# Redesigning a minibinder against a MazG domain

The target is the NTP pyrophosphohydrolase MazG putative catalytic core domain-containing protein from Rhodobacterales.

Target sequence: MGNLEELSEVAQKVSDVYAARFEIERDAVWHLAKLGEELGELQAAYLKLKGQGRSEAAPDELRRALEDEVADLFAQILLFARWEDIDVSQAVMRKWGQYLE

Starting binder sequence: SLEVQEAYLIRLYQKFQDYEEEYKEYLEIDKAKLKAAEKKGGKAKDEIAELKENIALKKAFIGDYKQSKKITKIMLAIVRRRIRAQ

Modelled complex:
Amino acid sequence: MGNLEELSEVAQKVSDVYAARFEIERDAVWHLAKLGEELGELQAAYLKLKGQGRSEAAPDELRRALEDEVADLFAQILLFARWEDIDVSQAVMRKWGQYLE
Amino acid sequence: SLEVQEAYLIRLYQKFQDYEEEYKEYLEIDKAKLKAAEKKGGKAKDEIAELKENIALKKAFIGDYKQSKKITKIMLAIVRRRIRAQ
């Protein structure tokens, strides 16, 4: 139970609860801002894992934090794709899959 | 609401500024370490190569945080204009 559509639905359900709770308007500005935010967090988590930042966390904690930021960014990409009615699988196969010929 | 979105963008701008400032500090530490390692010469060639790589990564990420601040400021201006129009 982890295929792309199932993950997309999970992300949407969580986002719906969060947006209702905090009265968030999820328009284009919000979606693009969230993508920028999560990429920035991923960058910081990566540098910390590689010992290039100040951190008291254990190595396993730094690894988990990186995993969480990857998940956050991926979820925001899925949310943006849903917002814009983009079929991610089709787009990837069209753009990247052609090179497997 | 627009006011919630404005507050979020203000905090996002500050988050990018905090990251930029934090990693600029780490960059200066790496530069000092590189200068010391270069005085050691060939004994430290692996350390020198690693420091140069880490410096390049930090410079790139600092640049990304700066650009993210610019984009966030533009978004904030858009939202503020919309608030004034409502």

All structures here are predicted, and each verdict on binding is computed from them rather than measured.

## Round 1: Q5→H

The change Q5→H, early in the binder's first helix, is expected to hurt. Glutamine hydrogen-bonds to target D27 and rests against V29. With histidine, the binder cannot be placed reliably, so its new contacts are unknown. A rigid ring may fit this spot less well than an amide. The starting design remains the incumbent, the best so far and the basis for the next round.

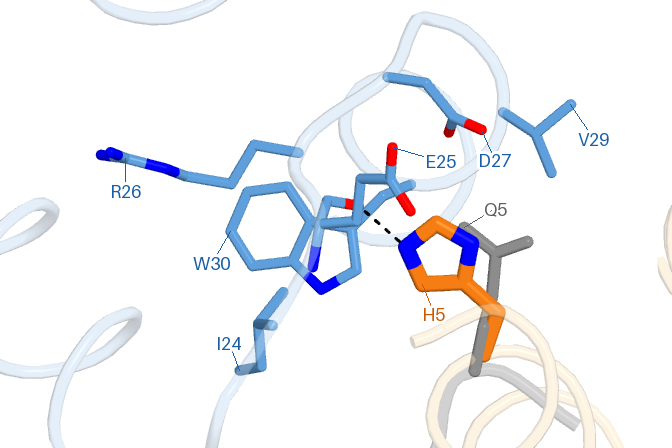
Binder Q5→H near target D27 and V29, with the old side chain in gray, the new one in orange and target residues in blue. These views use one predicted model apiece and draw its polar contacts as dashes; the discussion ignores those that don't recur across predictions.

## Round 2: K15→N and Y26→I

Making K15→N and Y26→I together in helix 1 brings a large predicted loss. In the incumbent, K15 forms salt bridges with target E37 and E41, while Y26 lies against the target loop at G53 and R54 and hydrogen-bonds to the R54 backbone.

The variant's placement is uncertain. Asparagine lacks lysine's charge and reach, and isoleucine lacks a flat ring, so either could be responsible. Neither is kept.

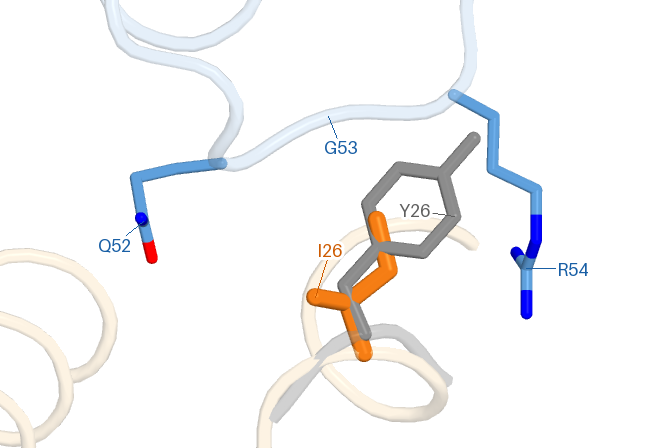
Binder Y26→I beside target Q52, G53 and R54.

## Round 3: E22→Q and M75→V

With E22→Q in helix 1 and M75→V in helix 2, the design comes out far behind in the prediction, and the incumbent stays. Binder E22 only grazes target K48, whereas M75 covers a hydrophobic patch formed by target V29, L32 and A33. Valine may be too short to reach that patch, though the paired changes and the lack of a dependable model leave this open.

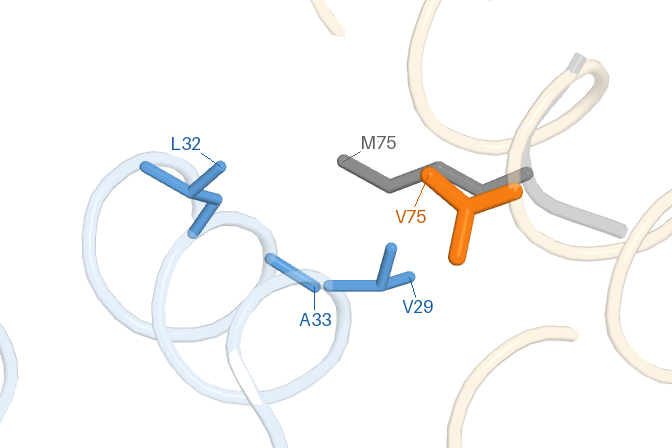
Binder M75→V facing target V29, L32 and A33.

## Round 4: Q5→N

Q5→N in helix 1 yields a predicted gain and enters the incumbent. Asparagine keeps the amide but is one carbon shorter. In place of glutamine's contacts with target D27 and V29, it settles against target E25 and hydrogen-bonds to that residue's backbone. The shorter, less flexible side chain may hold its amide at a better distance for this target loop.

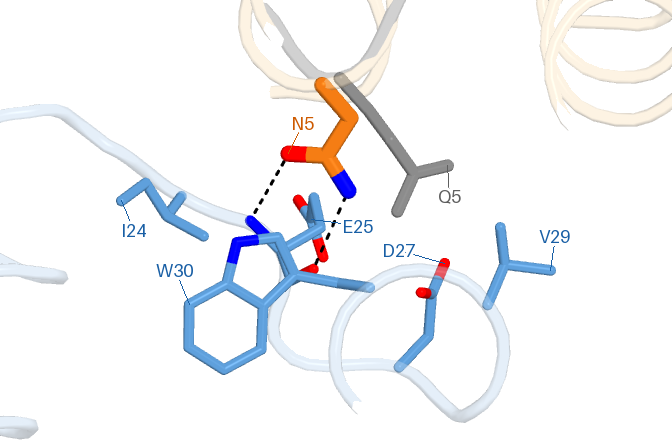
Binder Q5→N among target E25, D27 and V29.

## Round 5: N5→Q and Y19→W

The helix 1 pair N5→Q and Y19→W is expected to hurt, so N5 and Y19 stay. Glutamine returns to target D27, giving up the bond to the target E25 backbone. Tryptophan keeps tyrosine's packing against target E41 and A44 and adds G40, but loses the hydrogen bond to E41. Undoing the previous round could alone explain the result, so tryptophan's own effect is unclear.

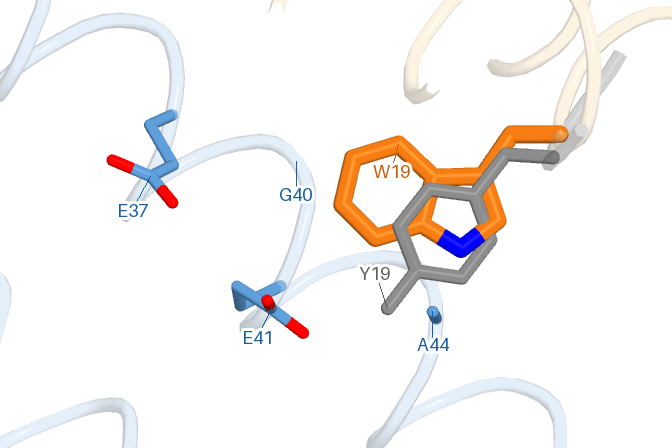
Binder Y19→W over target G40, E41 and A44.

## Round 6: K15→L and Y26→K

Changing helix 1 by K15→L and Y26→K produces a large predicted loss, and both are dropped. No trustworthy arrangement of the complex emerges. Chemically, leucine cannot replace the salt bridges to target E37 and E41. Lysine at binder position 26 removes the ring lying on target G53 and R54, and its positive charge may also repel that arginine.

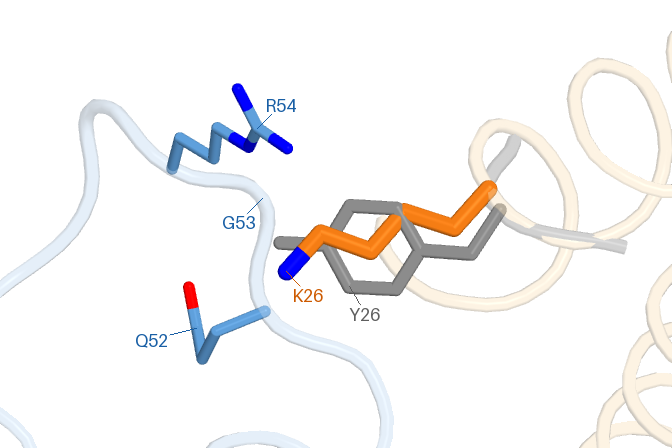
Binder Y26→K next to target Q52, G53 and R54.

## Round 7: V4→W

V4→W, near the start of helix 1, comes out behind in the prediction and is set aside. Valine only brushes target F22, E23 and I24, while tryptophan presses against F22 and I24. These contacts do not explain the loss, but they show that added packing need not improve a design.

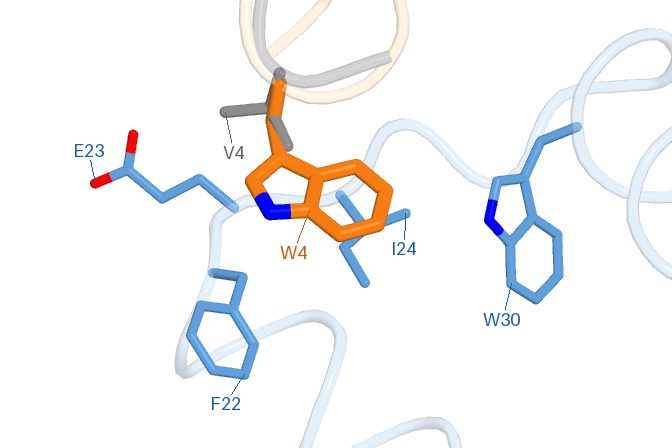
Binder V4→W near target F22, E23 and I24.

## Round 8: D64→W and M75→W

Together, D64→W and M75→W in helix 2 are expected to help greatly, and both join the incumbent. Binder position 64 trades a hydrogen bond to target Q43 for packing across L39, G40 and Q43. Glycine has no side chain, so G40 plausibly leaves room for a broad ring to lie on the target helix.

Binder W75 retains methionine's contacts with target V29 and L32 but not A33, and binder Y65 loses its hydrogen bond to the target A44 backbone. The new packing is a possible source of the gain, but neither change is tested alone.

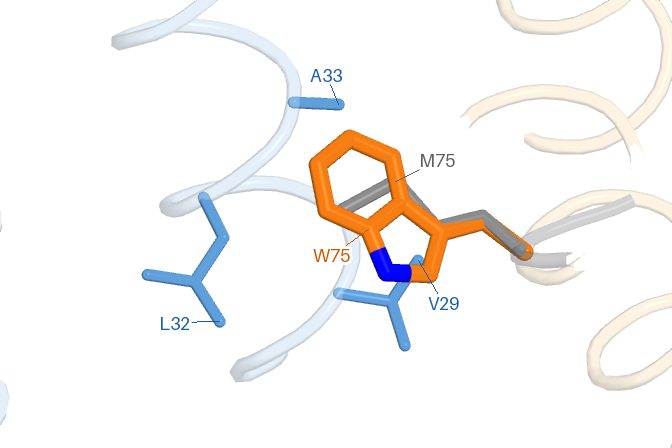
Binder M75→W opposite target V29, L32 and A33.

## Round 9: D30→H and L57→N

Combining D30→H in helix 1 with L57→N in helix 2 puts the design far behind in the prediction, so the incumbent stands. D30 makes only glancing contact with target Q52, while L57 sits against target L47. Neither replacement keeps a consistent hold on the target. Losing the hydrophobic contact between the leucines may be the cost, and a new hydrogen bond from binder K58 to the target Q52 backbone does not compensate.

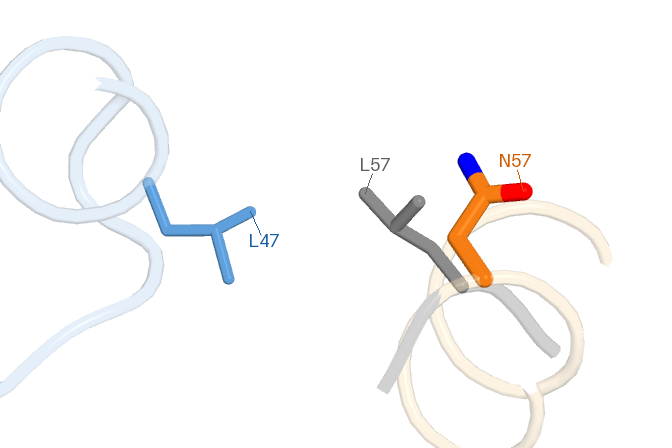
Binder L57→N beside target L47.

## Round 10: Y23→N and Y26→T

Y23→N and Y26→T, a turn apart on helix 1, amount to a predicted loss and are not retained. Y23 packs against target L47, which asparagine scarcely reaches. Threonine only skims the target loop that Y26 covers and hydrogen-bonds to. Binder K58 also loses a hydrogen bond to target Q52. Small polar side chains seem unable to span the gap these rings fill.

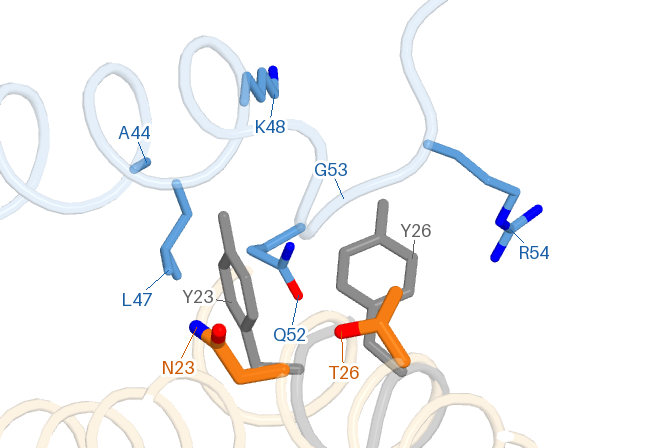
Binder Y23→N and Y26→T with target L47, Q52, G53 and R54.

## Round 11: K58→L and W75→F

The design carrying K58→L and W75→F in helix 2 comes out ahead in the prediction and becomes the incumbent. Leucine gives up lysine's hydrogen bond and packing with target Q52, leaving only a light touch. Phenylalanine keeps target V29 and L32 and recovers A33, suggesting that the smaller ring fits this patch well. Binder Y26 also gains packing against target Q52. The credit cannot be divided between the changes.

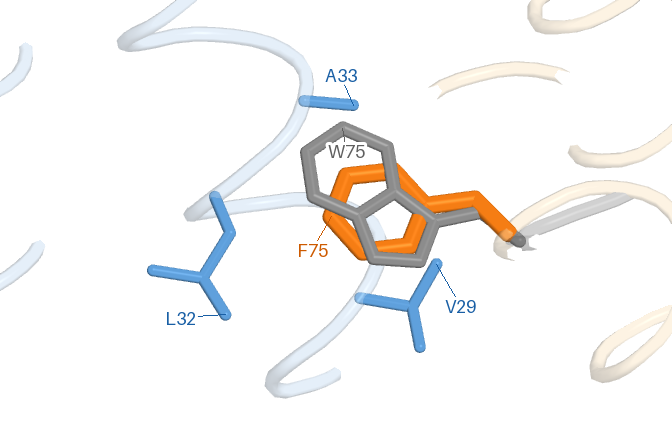
Binder W75→F at target V29, L32 and A33.

## Round 12: Y26→K and F61→Q

Y26→K in helix 1 and F61→Q in helix 2 are expected to hurt badly, and neither goes forward. Y26 now spans target Q52, G53 and R54 and hydrogen-bonds to the G53 backbone, whereas lysine hardly meets the loop. Glutamine preserves F61's contacts with target Q43 and L47 and adds a hydrogen bond to Q43. That bond apparently cannot make up for the aromatic surface removed.

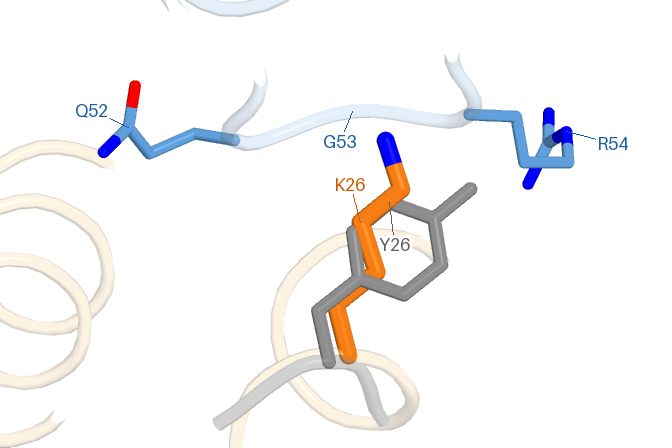
Binder Y26→K along the target loop of Q52, G53 and R54.

## Round 13: S1→N and L9→A

Pairing S1→N at the binder's N-terminus with L9→A in helix 1 gives a large predicted loss, leaving the incumbent in place. Asparagine keeps serine's backbone hydrogen bond with target E23, packs against that residue, and adds hydrogen bonds to target E23 and E25. Alanine loses leucine's faint contact with target V29 and A33.

The contacts do not account for so large a loss. L9 might support the binder's own fold, but that is conjecture.

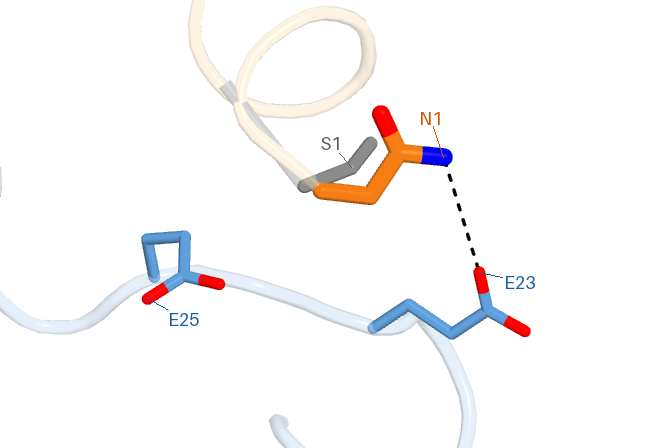
Binder S1→N near target E23 and E25.

## Round 14: Y26→F and D30→N

In helix 1, Y26→F and D30→N deliver a predicted gain and are carried forward. Phenylalanine still covers target Q52, G53 and R54 without tyrosine's hydrogen bond, which suggests that the ring matters more than the hydroxyl.

Binder D30, which in the incumbent forms a salt bridge with target R54, gives way to an amide that hydrogen-bonds to target Q52. R54 now pairs with binder E25, while binder E22 gains packing on target G53 and a hydrogen bond to the R54 backbone. The benefit may come from this wider rearrangement.

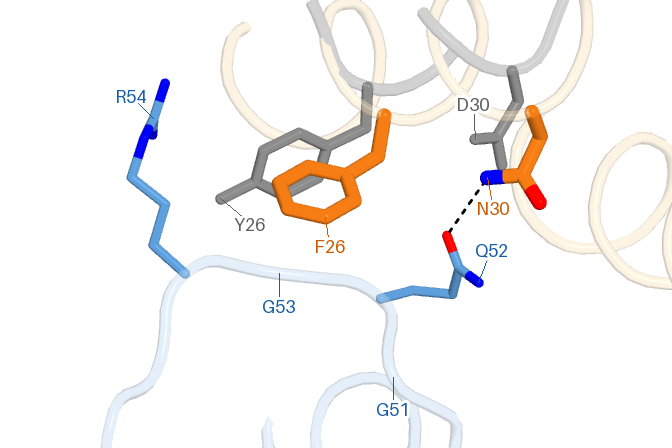
Binder Y26→F and D30→N around target Q52, G53 and R54.

## Round 15: F61→Y and F75→H

With F61→Y and F75→H in helix 2, the prediction is about level, and the incumbent keeps both phenylalanines. Tyrosine maintains the packing against target Q43 and L47, as histidine does against V29, L32 and A33. Binder E22 gains a salt bridge with target R54. Both sites seem to tolerate a more polar ring, although opposing effects could be cancelling.

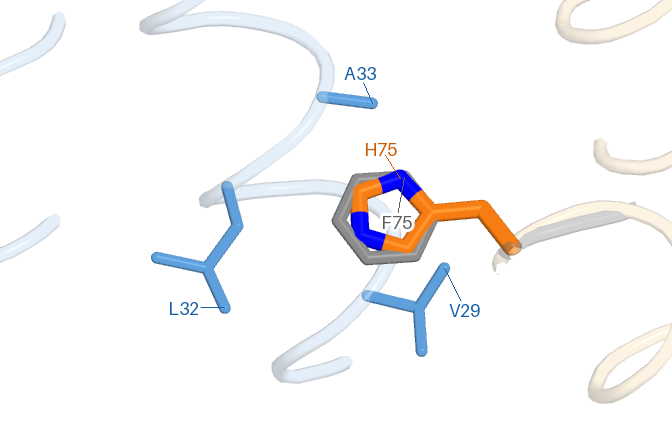
Binder F75→H facing target V29, L32 and A33.

## Round 16: E22→A and F26→M

E22→A and F26→M in helix 1 come out behind in the prediction and are discarded. Alanine loses glutamate's packing on target G53 and R54, along with the hydrogen bond to the R54 backbone. Methionine keeps the ring's contacts with target Q52 and G53 but misses R54. Both changes withdraw from the same arginine, which may explain the loss.

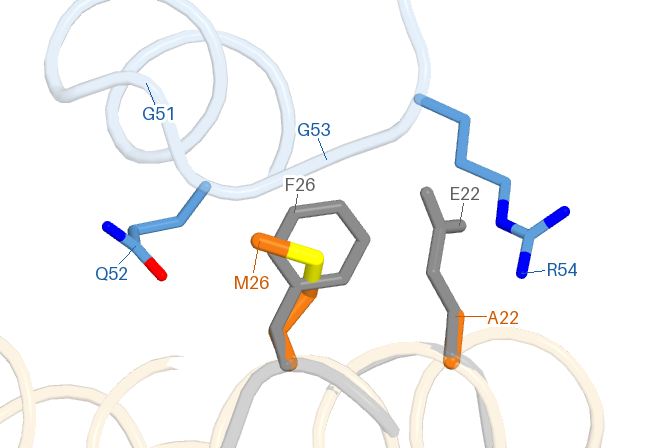
Binder E22→A and F26→M beside target Q52, G53 and R54.

## The resulting design

The best design overall is the incumbent from round 14, carrying Q5→N, Y26→F, D30→N, K58→L, D64→W and M75→F. It comes out far ahead of the starting binder in the prediction, and its interface is modelled with confidence.

Final binder sequence: SLEVNEAYLIRLYQKFQDYEEEYKEFLEINKAKLKAAEKKGGKAKDEIAELKENIALLKAFIGWYKQSKKITKIFLAIVRRRIRAQ

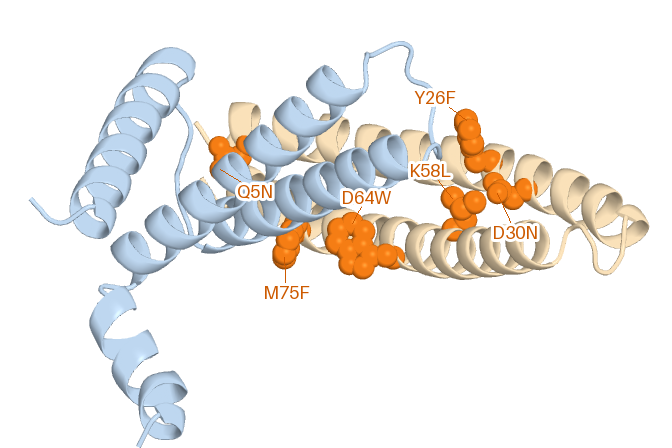
The final complex, with the target in pale blue, the binder in pale orange and side chains that differ from the start as orange spheres.

## What this target wants from a binder

Along binder helix 1, the predictions favor charged and hydrogen-bonding partners for the target's acidic E37 and E41. Binder K15 supplies salt bridges and Y8 and Y19 supply hydrogen bonds, with L12 and F16 packing alongside. At binder position 5, a short amide that meets the target E25 backbone is preferred to glutamine or histidine.

At the target loop from Q52 to R54, the favored arrangement is an aromatic ring at binder position 26, an amide at 30 and glutamates at 22 and 25. Nearby, target L47 appears to suit hydrophobic or aromatic side chains at binder positions 23, 57 and 61. On helix 2, the best prediction has tryptophan at 64 over target G40, a medium-sized ring at 75 on target V29, L32 and A33, and arginine at 82 paired with target D27.

The predictions disfavor designs that remove the charge at binder position 15, replace the ring at 26 with a nonaromatic side chain, shrink the side chains at 9, 22 or 23, or place tryptophan at 4, asparagine at 57 or valine at 75. Only positions 4 and 5 are changed in isolation, so the other preferences are inferences from paired changes and modelled contacts.